User: The target is a PDZ domain-containing protein from Flavobacteriales: MNNELPQFKVTLGIMPNYADTKDGMLIDGVSENRPAALAGIRAGDVLTRIGSCEVTEIYSYMNCLSKVNPGDELPITVLRDGEELTVNVKF

The starting binder is an antibody Fv: VH: QVQLVESGGGVVQPGRSLRLSCAASGFTFSDYAMHWVRQTTGKGLEWVAIISNDGGDKYYADSVKGRLTISRDNSKNTLYLQMNSLRVEDTALYYCARALDKSPTGLGPFDIWGQGTMVTVSS VL: DIQMTQSPSTLSASVGDRVTITCRASQSISKYLAWYQQKPGKAPNLLIYKASTLQSGVPSRFSGSGSGTEFTLTISSLQPDDFATYYCQQGLFKSTFGQGTRVEIK

Folding the sequences together gives this model.
Amino acid sequence: MNNELPQFKVTLGIMPNYADTKDGMLIDGVSENRPAALAGIRAGDVLTRIGSCEVTEIYSYMNCLSKVNPGDELPITVLRDGEELTVNVKF
Amino acid sequence: QVQLVESGGGVVQPGRSLRLSCAASGFTFSDYAMHWVRQTTGKGLEWVAIISNDGGDKYYADSVKGRLTISRDNSKNTLYLQMNSLRVEDTALYYCARALDKSPTGLGPFDIWGQGTMVTVSS
Amino acid sequence: DIQMTQSPSTLSASVGDRVTITCRASQSISKYLAWYQQKPGKAPNLLIYKASTLQSGVPSRFSGSGSGTEFTLTISSLQPDDFATYYCQQGLFKSTFGQGTRVEIK
Repeated sequence: MNNELPQFKVTLGIMPNYADTKDGMLIDGVSENRPAALAGIRAGDVLTRIGSCEVTEIYSYMNCLSKVNPGDELPITVLRDGEELTVNVKF
Repeated sequence: QVQLVESGGGVVQPGRSLRLSCAASGFTFSDYAMHWVRQTTGKGLEWVAIISNDGGDKYYADSVKGRLTISRDNSKNTLYLQMNSLRVEDTALYYCARALDKSPTGLGPFDIWGQGTMVTVSS
Repeated sequence: DIQMTQSPSTLSASVGDRVTITCRASQSISKYLAWYQQKPGKAPNLLIYKASTLQSGVPSRFSGSGSGTEFTLTISSLQPDDFATYYCQQGLFKSTFGQGTRVEIK
């Protein structure tokens, strides 16, 4: 019965990668003029944290995103070329 | 009755353009992300593109990026695929499909499919 | 990209047989796998999603199992109406499909 995906109130504007490596979620693509792009997040970044919520793969990403409300402004951490980068994202 | 009906397919020469339409009925079209999926006997099923319920997020398979454009008109309950610079490899039966999940990002498998419209690209 | 490999490519069976089709992902996809049935001249029809959840209206002889990289579709007692090609699909957005398994009724 409870087979529905998490409900999202916002969009980050990214295309997630579905591989479950447990090391963060690779971003396959970024949509123009959406929260991720406006904050400087790029395809190839590995998403590791949304606010205080840890992202290890697409399931944890969906869980983290489901907790975000419209208008929230949160730090988001990605790995880019092996370096952590934290950007402020407005949803 | 929930229904998707594709149209606009045909036979065209390489390098030409074609626009596909998908008419939706029997459900609230603006609640759902929509997809295009194509099928050939040689390569089977291949996902082509997704558009979010509001039309703001669009993503494409690498094989079609830059040549195909997905769009929607929610006031007309219609999904579109603009196909430019067509190649022989684009020859396929094109389906529109509804994502199962009612969310802005259109997650999940496809619970409703149209009948498909055939696109043939040949010299 | 995640590749999906189905086996067998073609399967011949008699009415009443138990039929099993396997789908293998090149990387773990947890349980985000769907199965489709496609009959000649028709669009694919969703059978199972989230690896084991039966879509409404699908006969109970169909079942799915698996997680991670290996998944199965089982038809417990094959019926004449089950002649079709079956596809697995991974992903929520950028989807990848298996190559298909054609089930022929003897």

Where do they meet?

Model: With each chain numbered sequentially, heavy Asp54 and Asp57 form salt bridges with target Arg34, while heavy Tyr59 lies against target Ile14 and Met15. Heavy Leu107 touches target Phe8 and Met62. Light Tyr32 meets target Leu5, Tyr59 and Met62, and light Phe93 covers target Met15, Pro16 and Tyr18. All structures and outcomes here are predictions, untested by experiment.

User: What happens with heavy Tyr59→Phe and light Ser30→Arg?

Model: This variant comes out far ahead in the prediction and becomes the baseline. Without its hydroxyl, heavy residue 59 in CDR-H2 loses hydrogen bonds to the target backbone but still packs against target Ile14 and Met15. Neighbouring heavy Lys58 gains a backbone hydrogen bond to target Ser31. Light Arg30 in CDR-L1 touches target Tyr59, as serine does. The loops may settle better, though neither mutation can take the credit alone.

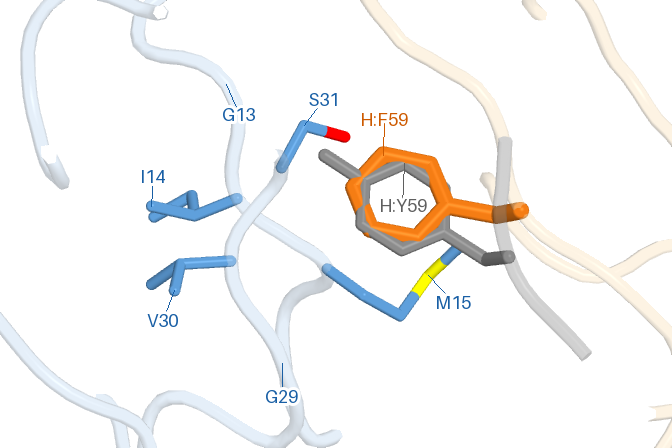
Heavy Tyr59→Phe, old side chain gray and new orange, with target Ile14, Met15 and Ser31 in blue. Dashes in these pictures mark polar contacts in a single prediction; the text goes by what most predictions agree on, which may be fewer bonds.

User: And heavy Asp54→Glu with heavy Leu107→Phe?

Model: The prediction puts it behind the baseline. Glutamate keeps the charge but loses the salt bridge to target Arg34, suggesting that length matters. In CDR-H3, phenylalanine meets target Met15 instead of Phe8, and heavy Pro104 lets go of target Lys9 and Val10.

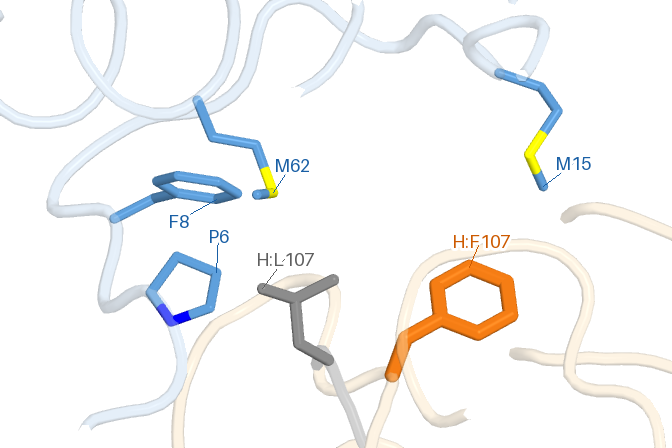
Heavy Leu107→Phe with target Phe8, Met15 and Met62.

User: How about light Tyr32→Phe and Lys94→Ile?

Model: That pair comes out behind. Light Phe32 keeps target Leu5 and Tyr59 but loses Pro6 and Met62. In CDR-L3, isoleucine preserves lysine's contacts with target Met15 and Tyr18. Thinner packing may be the cost, although the lost charge could also matter.

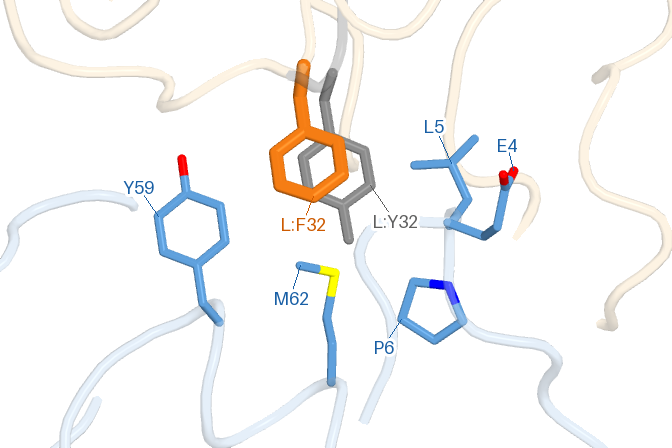
Light Tyr32→Phe with target Leu5, Pro6, Tyr59 and Met62.

User: What do heavy Phe59→Asn and Pro104→Phe do?

Model: They leave the variant far behind in the prediction. The small, polar asparagine retains target Met15 but loses Ile14, plausibly covering this nonpolar strand poorly. Heavy Phe104 trades target Lys9 for Phe8, and the hydrogen bond from heavy Lys58 to target Ser31 disappears.

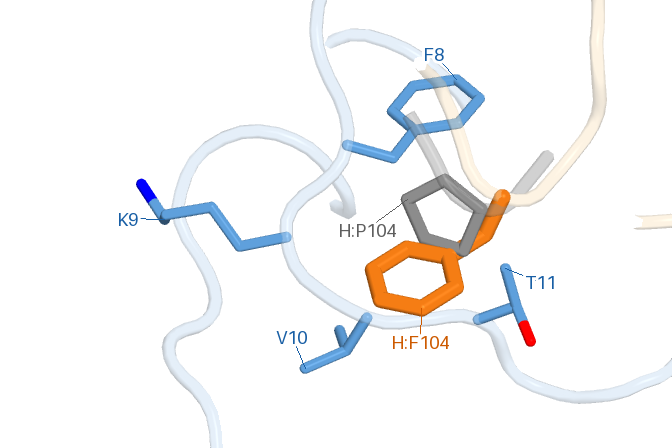
Heavy Pro104→Phe beside target Phe8, Lys9, Val10 and Thr11.

User: What about heavy Pro104→Lys with light Tyr49→Leu?

Model: It comes out behind the baseline. Where proline touches target Lys9, Val10 and Thr11, lysine reaches only Val10, so the rigid ring may fit this loop better. Light residue 49, in the framework, has no steady target contact either way, but an indirect effect is possible.

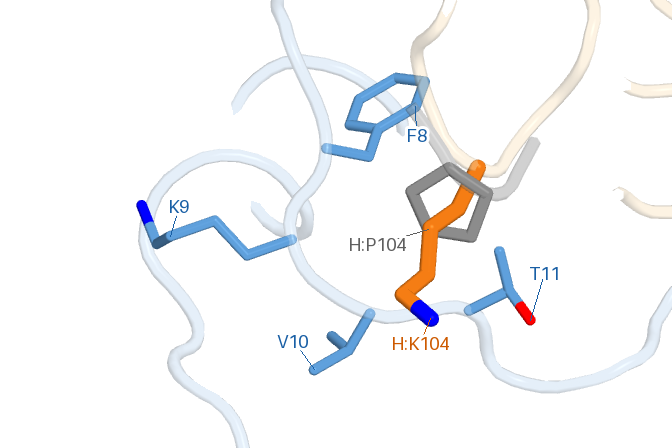
Heavy Pro104→Lys with target Lys9, Val10 and Thr11.

User: How do heavy Asp54→Tyr and light Lys94→Arg fare?

Model: In the prediction, they fall behind. Light Arg94 keeps lysine's contacts and adds a salt bridge to target Asp28. Heavy Tyr54 replaces the salt bridge to target Arg34 with a hydrogen bond and packing. As with glutamate there, losing that charge pair may be costly.

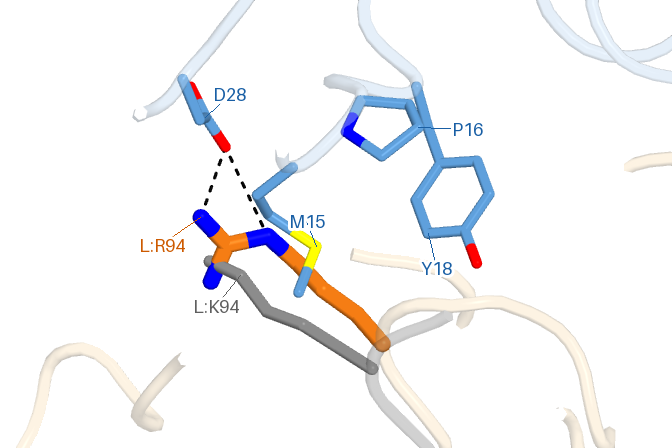
Light Lys94→Arg with target Met15, Tyr18 and Asp28.

User: And heavy Asp57→Trp plus light Arg30→Met?

Model: This variant comes out far behind, and its placement is too uncertain to describe new contacts. In the baseline, heavy Asp57 hydrogen-bonds to target Thr11 and pairs with target Arg34, while light Arg30 rests on target Tyr59. Bulky, neutral tryptophan cannot supply that salt bridge, which may be part of the explanation.

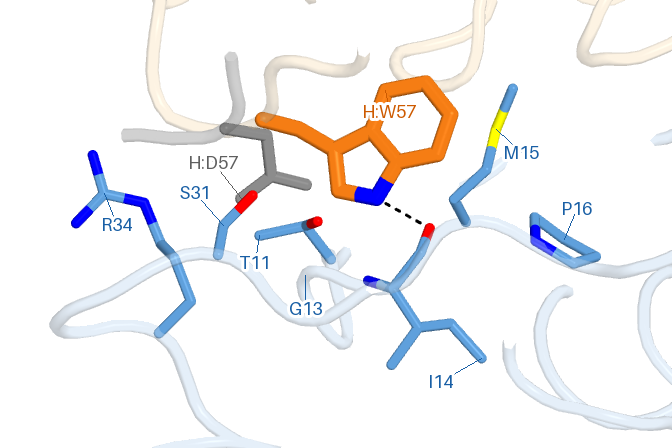
Heavy Asp57→Trp with target Thr11, Ser31 and Arg34.

User: What follows from heavy Thr105→Leu and light Thr53→Asn?

Model: The variant comes out about level, so the baseline stays. Heavy Thr105 packs against target Phe8, whereas leucine only grazes it. Heavy Pro104 loses some packing while heavy Asp57 gains some against target Arg34, perhaps balancing out. Light residue 53 in CDR-L2 makes no lasting contact in either form.

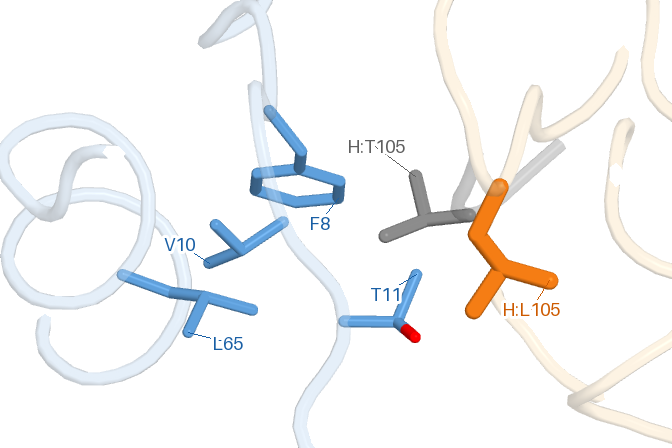
Heavy Thr105→Leu with target Phe8, Val10 and Thr11.

User: What about heavy Gly106→Tyr and Leu107→Gly?

Model: Together they come out ahead in the prediction, and both join the baseline. Heavy Tyr106 packs against target Phe8, where glycine has no steady contact. Heavy residue 107 gives up that same partner and merely brushes target Leu5, while heavy Phe59 gains target Gly29. Moving the bulk one position along CDR-H3 may allow a favorable aromatic pairing, but the two effects cannot be separated.

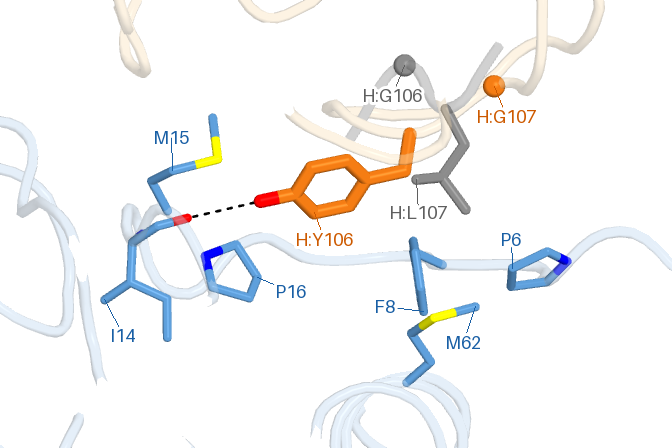
Heavy Gly106→Tyr and Leu107→Gly with target Pro6, Phe8 and Met62.

User: How does heavy Gly107→His with Gly108→Leu compare?

Model: It lands far behind the new baseline. Histidine reaches target Tyr59 and Met62, while leucine, like the glycine it replaces, only skims target Leu5. Light Leu92 loses target Met62, and heavy Asp54 loses its salt bridge. The added side chains may crowd the interface or restrict a loop shape that glycine permits.

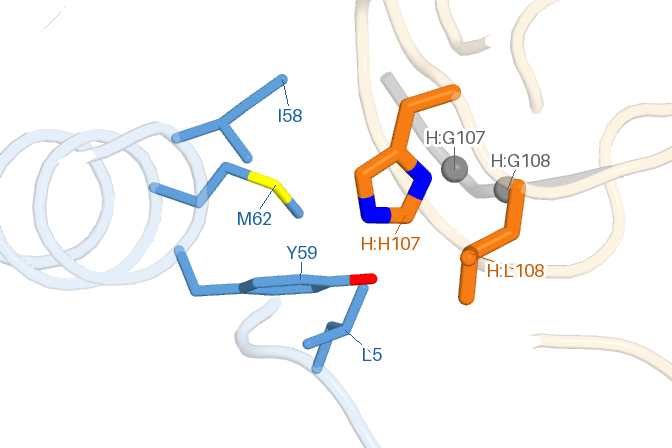
Heavy Gly107→His and Gly108→Leu with target Leu5, Tyr59 and Met62, the old binder overlaid on the new pose.

User: And heavy Gly56→Asn with light Phe93→Leu?

Model: The prediction places this pair far behind. Light Phe93 spans target Met15, Pro16, Ile58 and Met62; leucine keeps only Met15 and the backbone hydrogen bond to target Tyr18. The broad ring seems better suited to bridging strand and helix. Heavy Asn56 presses on target Arg34, which glycine hardly reaches, and may disturb it, since its salt bridge to heavy Asp54 disappears.

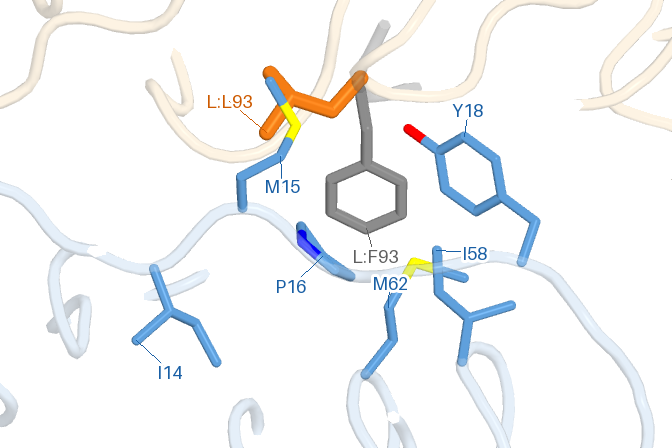
Light Phe93→Leu with target Met15, Pro16, Ile58 and Met62.

User: What happens with heavy Asp101→Asn and light Leu92→Ser?

Model: They come out far behind, and the binder shifts position. Light residue 92 leaves target Met62 for Asn17 and Tyr18, while heavy residue 101 remains only loosely near the target's N-terminal loop. Heavy Asp54 and Lys58 lose their bonds to target Arg34 and Ser31, respectively. Polar serine may remove a hydrophobic anchor that helps orient the antibody.

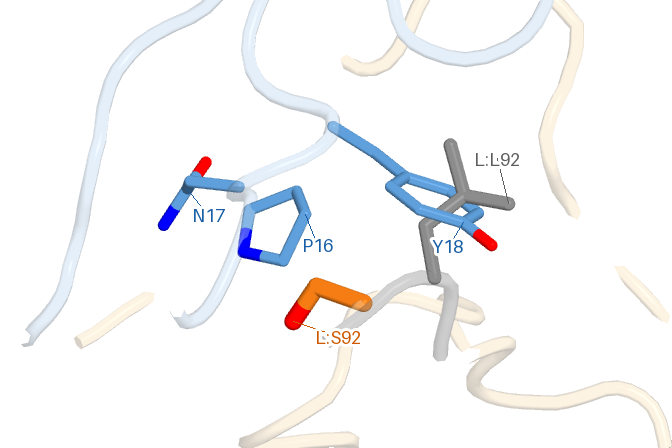
Light Leu92→Ser with target Pro16, Asn17 and Tyr18, the old binder overlaid on the new pose.

User: How about heavy Gly56→Tyr and Asp101→Thr?

Model: This variant falls behind in the prediction. Both positions go from glancing contact to packing, tyrosine on target Arg34 and threonine on target Leu5. However, heavy Asp57, Lys58 and Phe59 each lose a contact, with target Thr11, Ser31 and Gly13, respectively. Like asparagine, tyrosine at heavy 56 may unsettle its CDR-H2 neighbours.

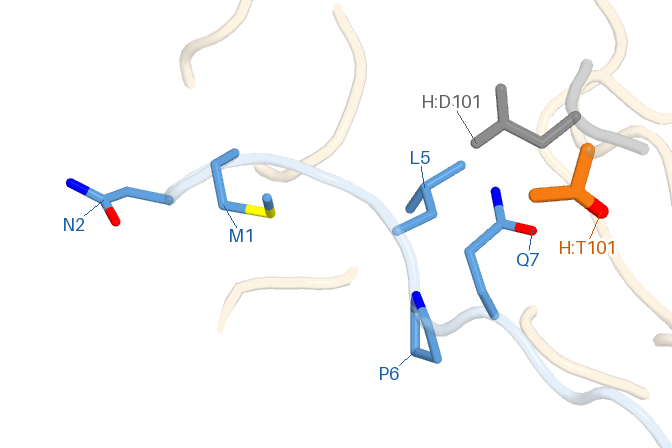
Heavy Asp101→Thr with target Met1, Asn2, Leu5 and Gln7.

User: What do heavy Tyr106→Leu and light Arg30→Lys give?

Model: A variant that comes out far behind. Leucine still touches target Phe8 and adds Leu5, and lysine still meets target Tyr59, so the direct contacts explain little. Elsewhere, heavy Pro104 loses target Lys9 and Val10 and heavy Asp54 loses its salt bridge, suggesting a poorer overall fit.

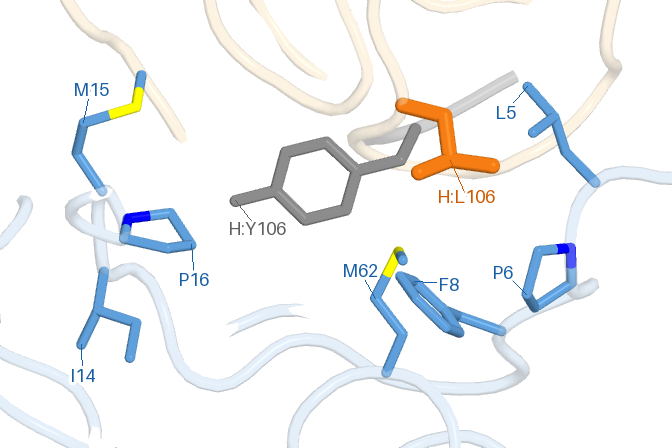
Heavy Tyr106→Leu with target Leu5, Phe8 and Met62.

User: And heavy Phe59→Tyr with light Arg30→Tyr?

Model: In the prediction, that combination is far behind. Heavy Tyr59 regains a hydrogen bond to the backbone of target Ile14 but loses packing against target Gly13, Gly29 and Val30, and heavy Lys58 releases target Ser31. Light Tyr30 keeps the contact with target Tyr59. The restored hydroxyl may prevent snug seating, though the loss of arginine could also be responsible.

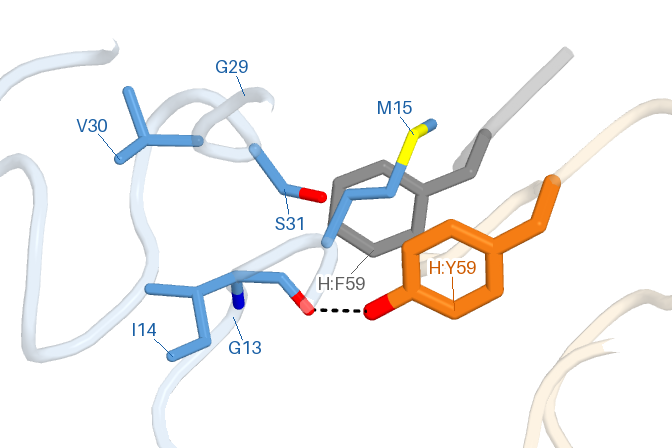
Heavy Phe59→Tyr with target Gly13, Ile14, Met15, Gly29 and Val30.

User: Which design is best overall?

Model: The one carrying heavy Tyr59→Phe, Gly106→Tyr and Leu107→Gly with light Ser30→Arg. It comes out far ahead of the start, with a confidently predicted interface: VH: QVQLVESGGGVVQPGRSLRLSCAASGFTFSDYAMHWVRQTTGKGLEWVAIISNDGGDKFYADSVKGRLTISRDNSKNTLYLQMNSLRVEDTALYYCARALDKSPTYGGPFDIWGQGTMVTVSS VL: DIQMTQSPSTLSASVGDRVTITCRASQSIRKYLAWYQQKPGKAPNLLIYKASTLQSGVPSRFSGSGSGTEFTLTISSLQPDDFATYYCQQGLFKSTFGQGTRVEIK

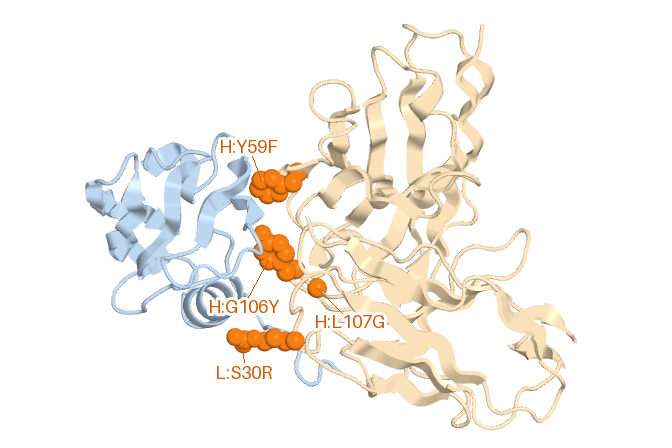
The final complex, target pale blue and binder pale orange, with side chains that differ from the start as orange spheres.

User: What does this target want from a binder?

Model: The predictions favor nonpolar packing bordered by charge pairs, though paired mutations make each position's preference an inference. The packing comes from aromatic rings at heavy Phe59 on target Ile14 and Met15, heavy Tyr106 on target Phe8, light Tyr32 on target Leu5 and Tyr59, and light Phe93 between target Met15 and Met62. Compact heavy Pro104 fits target Phe8 through Val10, hydrophobic light Leu92 covers target Met62, and long light Arg30 lies against target Tyr59.

For charge, they favor short acidic side chains at heavy 54 and 57 facing target Arg34, while light Lys50 and Lys94 pair with target Glu4 and Asp28. They disfavor replacing the glycines at heavy 56, 107 and 108, shrinking the aromatic rings, or putting small polar residues on the hydrophobic patches. An added contact is no predicted gain when it comes at the expense of these anchors.